# Reading the interface of a minibinder for AbiGI

The binder covered a largely hydrophobic surface on the abortive infection protein AbiGI from Latilactobacillus fuchuensis. This surface comprised a helix near the end of the target chain, a short neighbouring strand and the end of an earlier helix, with their adjoining loops.

Target sequence: MATGVYIDPLEFGDDIAALQYSLAKGVFPKDTALFLYGMNDRTPSTYDMRFPLPYAYSTKKDAPIKIYRQKKEFYEIGITTTKTPGGHMVKAYNVERTLCDIL

Starting binder, 66 residues: SSSPPSPPDSPKVISIGKKIAKLAKKGIKKPEIKKKIIKLLKELEKELGPNPTHKKLIKIAYKKVQ

Folding the sequences together gives this model.
């Protein structure tokens, strides 16, 4: 079931939710988390996603994401869930962790 | 060590975070901005409570501002 599950962000209508579903280990950090909390004035053209090392991952070259990797111990800190504009739950860093990343 | 997922932030935590993020965009190296952010981080720490993970994160934020 997991091997055949892919949702094209352009086809689904909720780019952030589609990315999360396709990349289950990803967590939205930085400017993407700020956008999800309504703290940014601009819609991102490229979404940030963070993954744990040494996790193997593969993204299509035309995917509109920027990949960050971090040791699992630090990657895990502050993970929570929040709603996308489309109403879907995704993983993002909480406010305090997001602030640590942008300051 | 492995940490459990954090509970969702309260509306008040999000509101304080918005203020800090807006100030940081104005220029975190400006002394008056640093002073305002530090004051807001104290408020944020109070709202987050005594969770060790929150304390660690707030300490990191203080170091980055100072």
């Amino acid at each position: 079931m997991a091997t055949g599950v892919y949702i094209d962000p352009l086809e689904f209508g909720d780019d952030i939710a589609a990315l999360q579903y396709s990349l289950a280990k990803g967590v939205f950090p930085k400017d993407t988390a700020l956008f999800l909390y309504g703290m940014n004035d601009r819609t991102p053209s490229t979404y940030d996603m963070r993954f744990p090392l040494p996790y193997a991952y593969s993204t299509k070259k035309d995917a509109p994401i920027k990949i960050y990797r971090q040791k699992k111990e630090f990657y895990e800190i502050g993970i929570t869930t929040t709603k996308t504009p489309g109403g879907h739950m995704v993983k993002a860093y909480n406010v305090e962790r997001t602030l640590c990343d942008i300051l | 060590s492995s940490s459990p997922p954090s509970p969702p932030d309260s509306p008040k935590v999000i509101s304080i975070g918005k203020k800090i993020a807006k100030l940081a965009k104005k220029g975190i190296k400006k002394p008056e901005i640093k002073k305002k952010i530090i004051k807001l981080l104290k408020e944020l720490e109070k709202e987050l409570g005594p969770n060790p993970t929150h304390k660690k994160l707030i300490k990191i934020a203080y170091k980055k501002v100072q």

The binder had an N-terminal loop followed by three helices, and each variant was made from the current lead, the best design so far. Nothing was tested at the bench, so all structures and effects on binding are computed predictions.

## Leu57→Gly

With Leu57→Gly, the modelled interface deteriorated sharply. Leu57, in the binder's third helix, had rested against target Ile77, Glu96, Arg97 and Cys100, whereas glycine only grazed Glu96 and Cys100. New contacts from the first helix did not compensate. Removing the side chain probably left a hollow and may have loosened the helix.

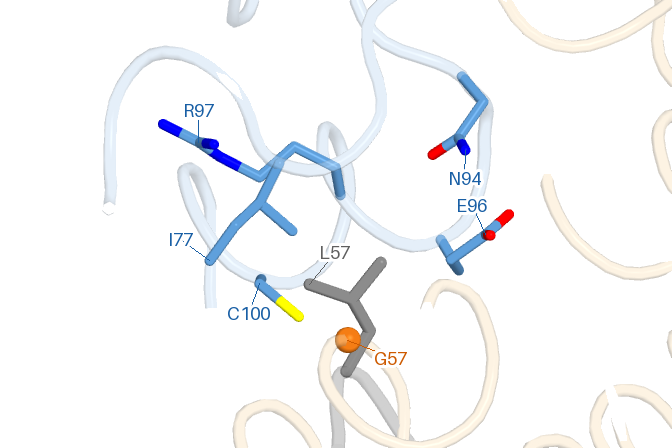
Leu57→Gly near target Ile77, Glu96, Arg97 and Cys100, with the old side chain gray, the new one orange and target residues blue. Dashes in these pictures mark polar contacts in a single prediction; the text goes by what most predictions agree on, which may be fewer bonds.

## Ala61→Lys

Ala61→Lys was predicted to be severely damaging. This third-helix alanine had lightly brushed target Cys100 and Leu103. Lysine lay against Cys100 and hydrogen-bonded to its backbone, but binder Leu57 lost its packing on target Glu96, and binder Ile60 lost Cys100. Although other contacts formed, the long side chain seems to have disturbed the seating of the helix.

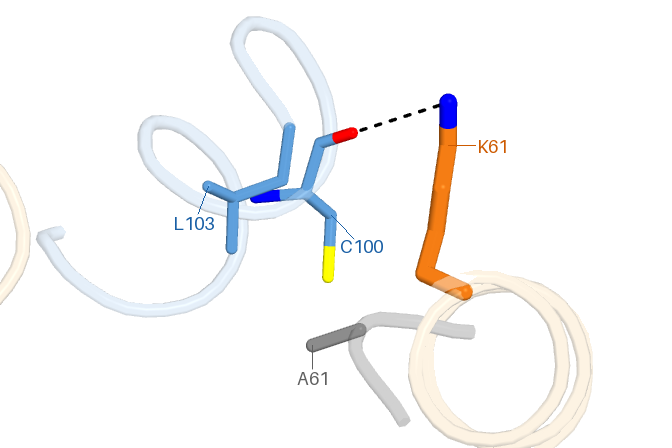
Ala61→Lys beside target Cys100 and Leu103.

## Leu57→Tyr

The Leu57→Tyr variant was predicted to bind much more weakly. Tyrosine kept all of leucine's partners and added a hydrogen bond to the backbone of target Ile77. The contacts alone did not explain the loss, though a rigid aromatic ring may fit this site poorly.

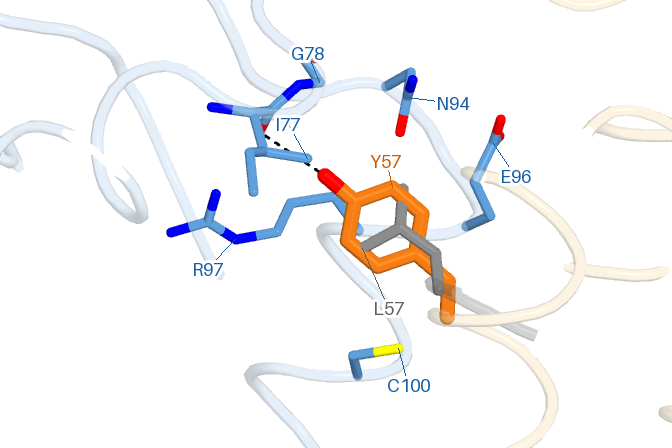
Leu57→Tyr among target Ile77, Glu96, Arg97 and Cys100.

## Val13→Tyr

Val13→Tyr made the modelled interface deteriorate. Valine, in the first helix, had leaned on target Val95. Tyrosine also reached target Glu96, and hydrogen-bonded to it and to the Val95 backbone. Meanwhile, binder Ser6 lost its backbone bonds to target Ile79 and Thr80, and binder Asp9 lost its bond to Val95. The ring probably made its contacts at the expense of the N-terminal loop.

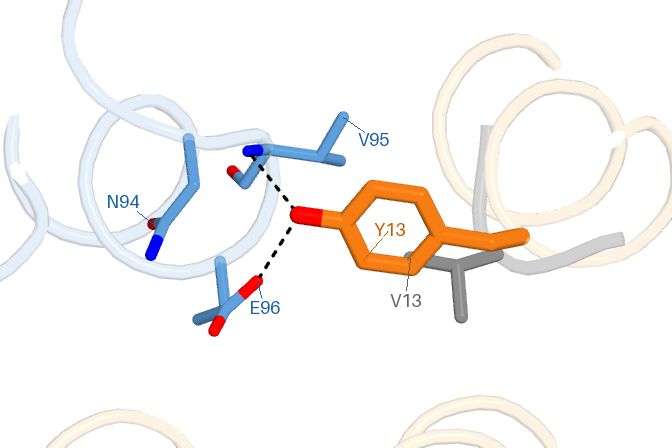
Val13→Tyr beside target Asn94, Val95 and Glu96.

## Lys64→Asn

Weaker binding was predicted for Lys64→Asn. Near the end of the third helix, lysine had hydrogen-bonded to the backbone of target Cys100 while lying across Cys100 and Leu103. Asparagine preserved the bond and the Leu103 contact but no longer covered Cys100, suggesting that lysine's long hydrocarbon stem was useful.

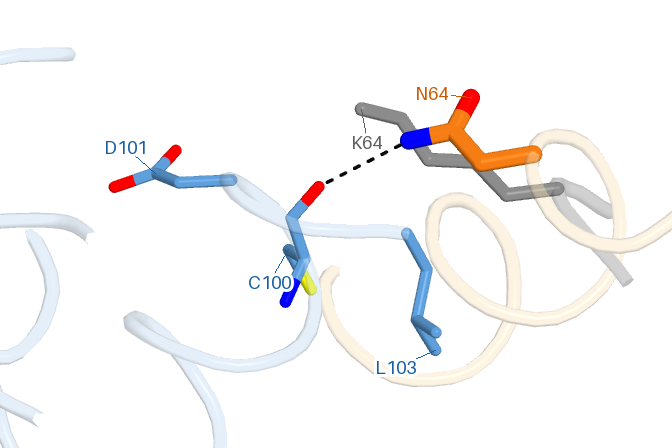
Lys64→Asn near target Cys100, Asp101 and Leu103.

## Ser2→Lys

Ser2→Lys was predicted to be tolerated, with no gain to displace the current lead. Serine had hydrogen-bonded to target Glu76, while lysine made no lasting contact despite its complementary charge. A bond at this probably mobile tip of the binder appeared dispensable.

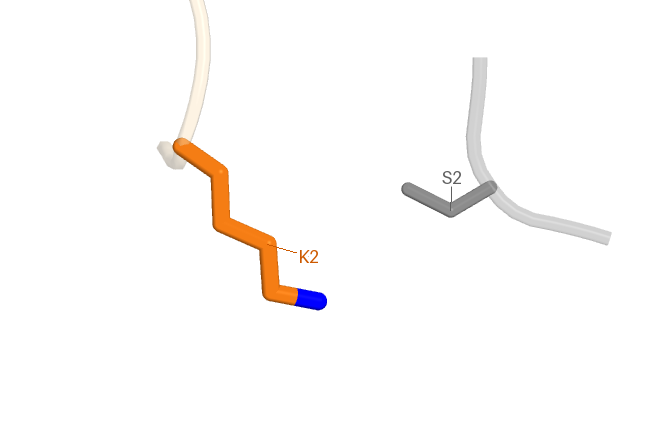
Ser2→Lys, with the old binder laid onto the new pose and no target residue close enough to draw.

## Gly17→Val

The prediction for Gly17→Val was severely damaging. Glycine, in the first helix, had just skimmed target Met39, Val95 and Leu99. With valine there, the binder could not be placed reliably, so its new contacts were unknown. A branched side chain plausibly had no room where the helix passed so close to the target.

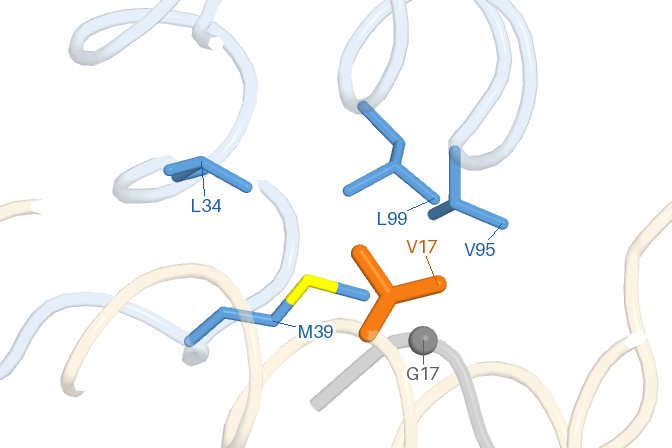
Gly17→Val near target Leu34, Met39, Val95 and Leu99.

## Ile28→Met

Ile28→Met left the modelled interface essentially unchanged and was not retained. Both side chains reached target Leu103 from the loop after the first helix, and binder Ile14 gained a contact with target Tyr37. Either hydrophobic shape seemed adequate at this edge.

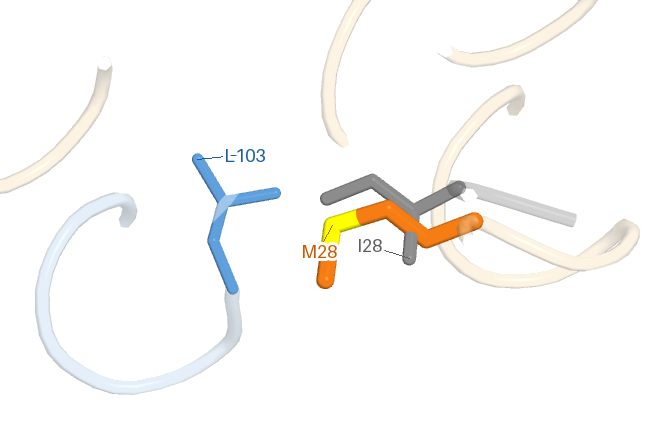
Ile28→Met beside target Leu103.

## Lys18→Glu

Far weaker binding was predicted after Lys18→Glu. This first-helix lysine had lain along target Met39, and the variant yielded no trustworthy binding arrangement. Glutamate shortens the hydrocarbon stem and reverses the charge. Either change could have mattered, but no salt bridge to the target had been present to explain so large a loss.

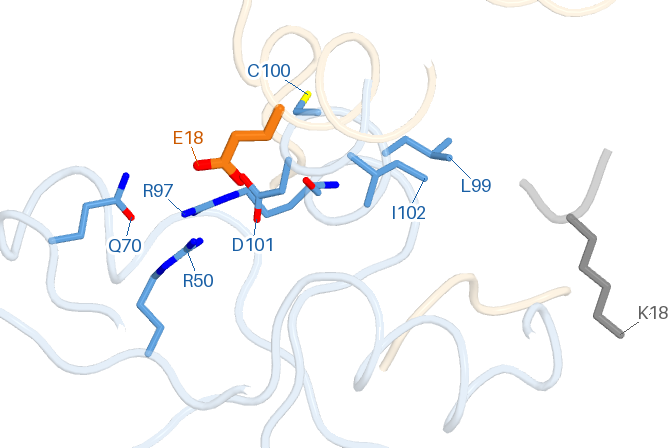
Lys18→Glu, with the variant laid onto the earlier design's pose and target Arg97, Leu99, Cys100 and Ile102 among the residues drawn.

## Asp9→Asn

With Asp9→Asn, the modelled interface improved, and this variant became the current lead. Aspartate, in the N-terminal loop, had touched target Val95 and hydrogen-bonded to its backbone, but sat near the similarly charged target Glu96. Asparagine kept the Val95 interactions, nestled against target Tyr37 and Asn94, and hydrogen-bonded to Tyr37. Binder Ile14 also gained target Met39. The neutral amide probably helped by removing repulsion while offering a hydrogen-bond donor of nearly the same shape.

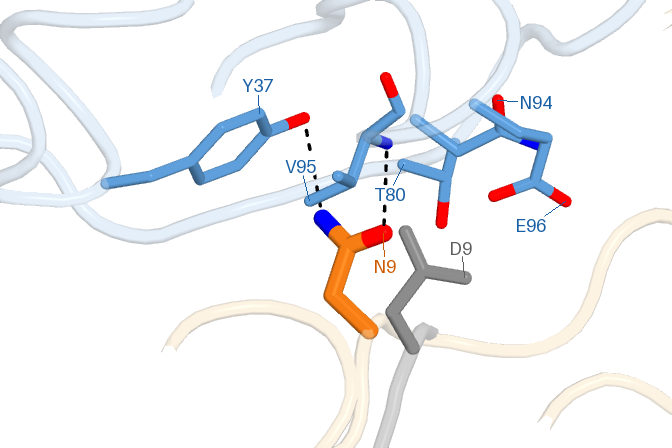
Asp9→Asn among target Tyr37, Asn94, Val95 and Glu96.

## Ala21→Leu

Ala21→Leu was predicted to be tolerated but was not carried forward. In the current lead, this first-helix alanine touched target Leu34, and leucine extended the contact to target Leu99. There was apparently room for a larger side chain but little reward for it.

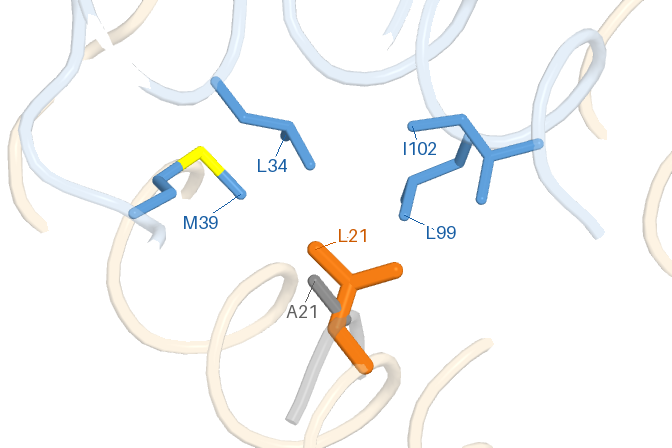
Ala21→Leu near target Leu34, Met39, Leu99 and Ile102.

## His54→Ser

His54→Ser was predicted to be advantageous, and it joined Asn9 in the current lead. Both histidine and serine hydrogen-bonded to target Glu96 from the early part of the third helix, so the contacts did not account for the gain. The small hydroxyl may have made the same bond with less crowding.

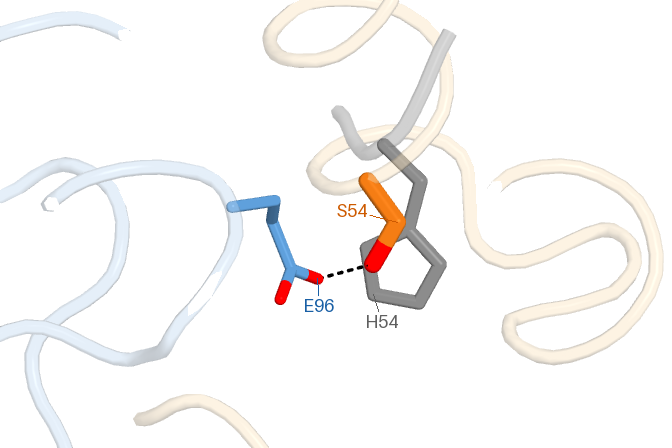
His54→Ser beside target Glu96.

## Ile60→Leu

The modelled interface held steady with Ile60→Leu, and the current lead kept isoleucine. Both isomers rested on target Cys100 from the third helix, suggesting that the position of the branch mattered little.

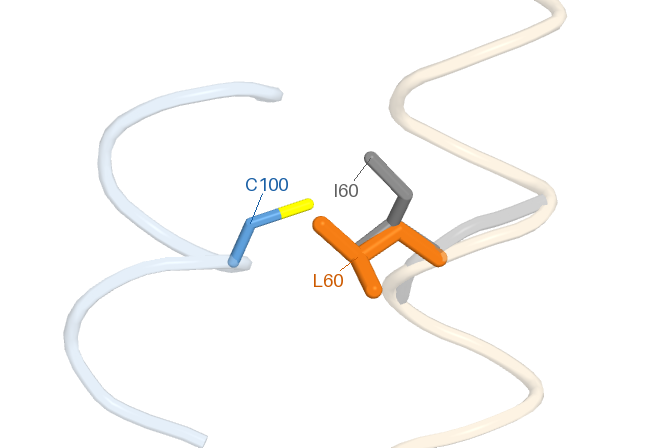
Ile60→Leu beside target Cys100.

## Leu48→Ala

Predicted binding changed little with Leu48→Ala, which was not adopted. Leucine in the second helix had pressed against target Glu96. Alanine scarcely reached it, while binder Ile58 came into contact with it. Either leucine contributed little or Ile58 made up the difference.

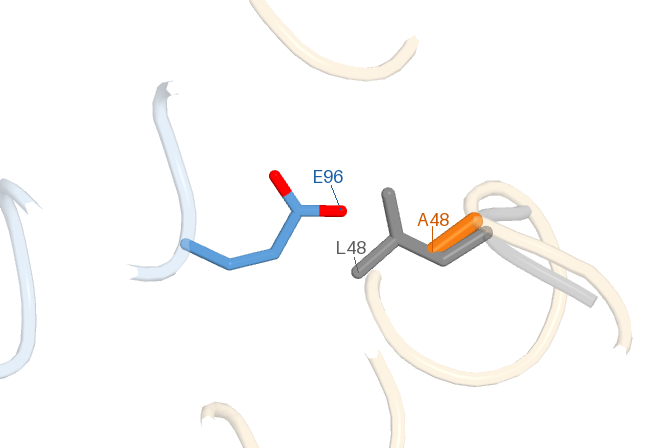
Leu48→Ala near target Glu96.

## Pro7→Ala

Pro7→Ala was predicted to be tolerated, leaving the current lead in place. Proline, in the N-terminal loop, had taken part in a backbone hydrogen bond with target Thr80, whereas alanine had no persistent partner. Neither that bond nor proline's rigidity seemed essential.

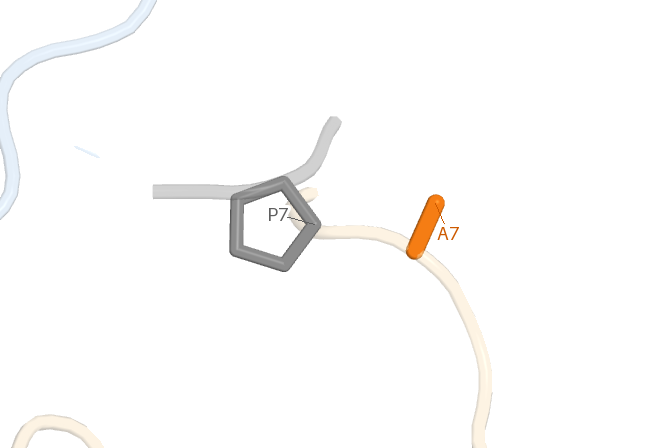
Pro7→Ala, with the old binder laid onto the new pose and no target residue near enough to draw.

## Leu57→Glu

Leu57→Glu caused the modelled interface to deteriorate greatly. Glutamate still touched target Ile77, Glu96, Arg97 and Cys100, but brought a negative charge close to Glu96. Repulsion and the cost of shielding a carboxylate from water probably outweighed any attraction to Arg97.

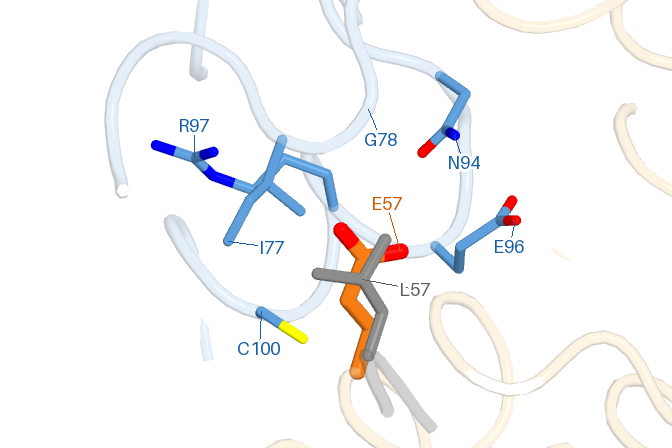
Leu57→Glu among target Ile77, Glu96, Arg97 and Cys100.

## Ala61→Phe

The Ala61→Phe variant was predicted to bind more weakly. Phenylalanine replaced alanine's light touch with packing against target Leu99, Cys100 and Leu103. However, binder Lys64 lost its bond to the Cys100 backbone, and binder Val65 lost Leu103. As with lysine here, a larger side chain appeared to displace its neighbours, though the hydrophobic ring was less costly.

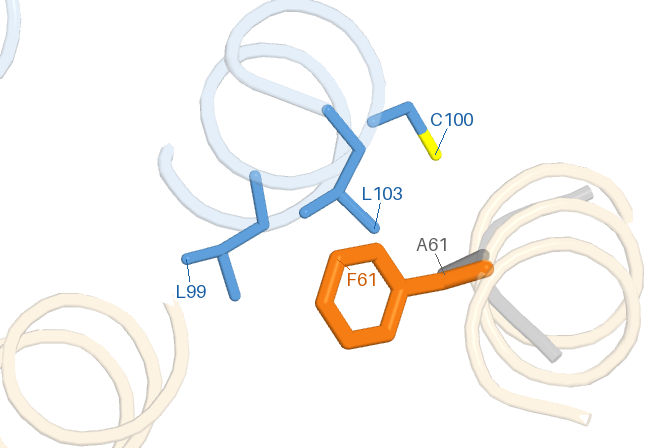
Ala61→Phe beside target Leu99, Cys100 and Leu103.

## Leu57→Asn

Leu57→Asn was predicted to be damaging. Asparagine kept target Glu96 and Arg97 but lost Ile77 and Cys100, and binder Lys64 also stopped packing on Cys100. The penalty was smaller than for glycine, tyrosine or glutamate, perhaps because asparagine is neutral and roughly leucine-sized, although too polar to replace it.

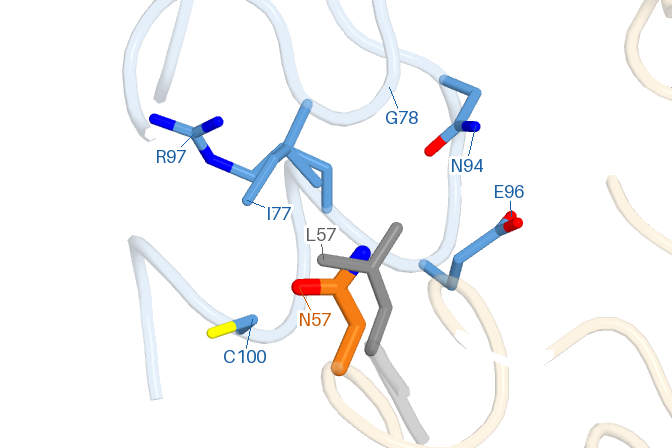
Leu57→Asn near target Ile77, Glu96, Arg97 and Cys100.

## The resulting design

The best design overall carried Asp9→Asn/His54→Ser. It was predicted to bind much more tightly than the starting binder, and its interface was modelled with confidence.

Final sequence: SSSPPSPPNSPKVISIGKKIAKLAKKGIKKPEIKKKIIKLLKELEKELGPNPTSKKLIKIAYKKVQ

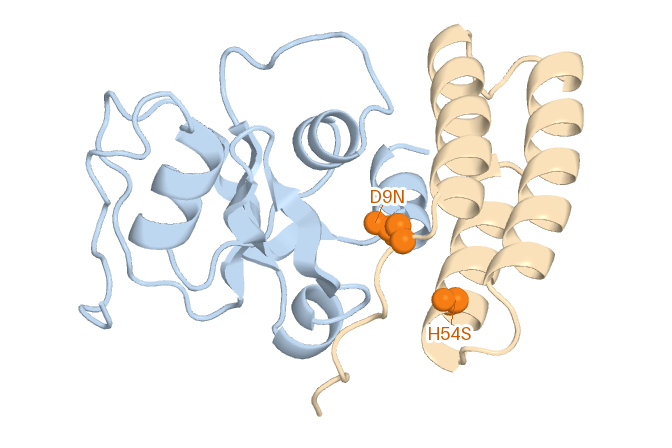
The final complex, with the target pale blue, the binder pale orange and the side chains that differ from the start as orange spheres.

## What the predictions favor on this target

The predictions favor a medium-sized aliphatic side chain against target Ile77, Glu96, Arg97 and Cys100. Binder Leu57 supplied it, and every replacement tried fared worse. Binder Val13 on target Val95, Lys18 along target Met39 and Lys64 across target Cys100 and Leu103 also appeared to carry the interface, which argues for a compact hydrophobic residue at the first and long side chains at the other two.

Near target Glu96, the models prefer small, neutral hydrogen-bonding groups, as in binder Asn9 and Ser54. They also favor small residues at binder Gly17 and Ala61, where the helices approach the target closely. Binder positions 2, 7, 21, 28, 48 and 60 each accepted the one substitution tried.

The changes to avoid are negative charge near target Glu96 or at binder position 18, and added bulk at binder positions 13, 17, 57 and 61. A new hydrogen bond or extra packing did not ensure tighter predicted binding, especially when it cost neighbouring residues their contacts.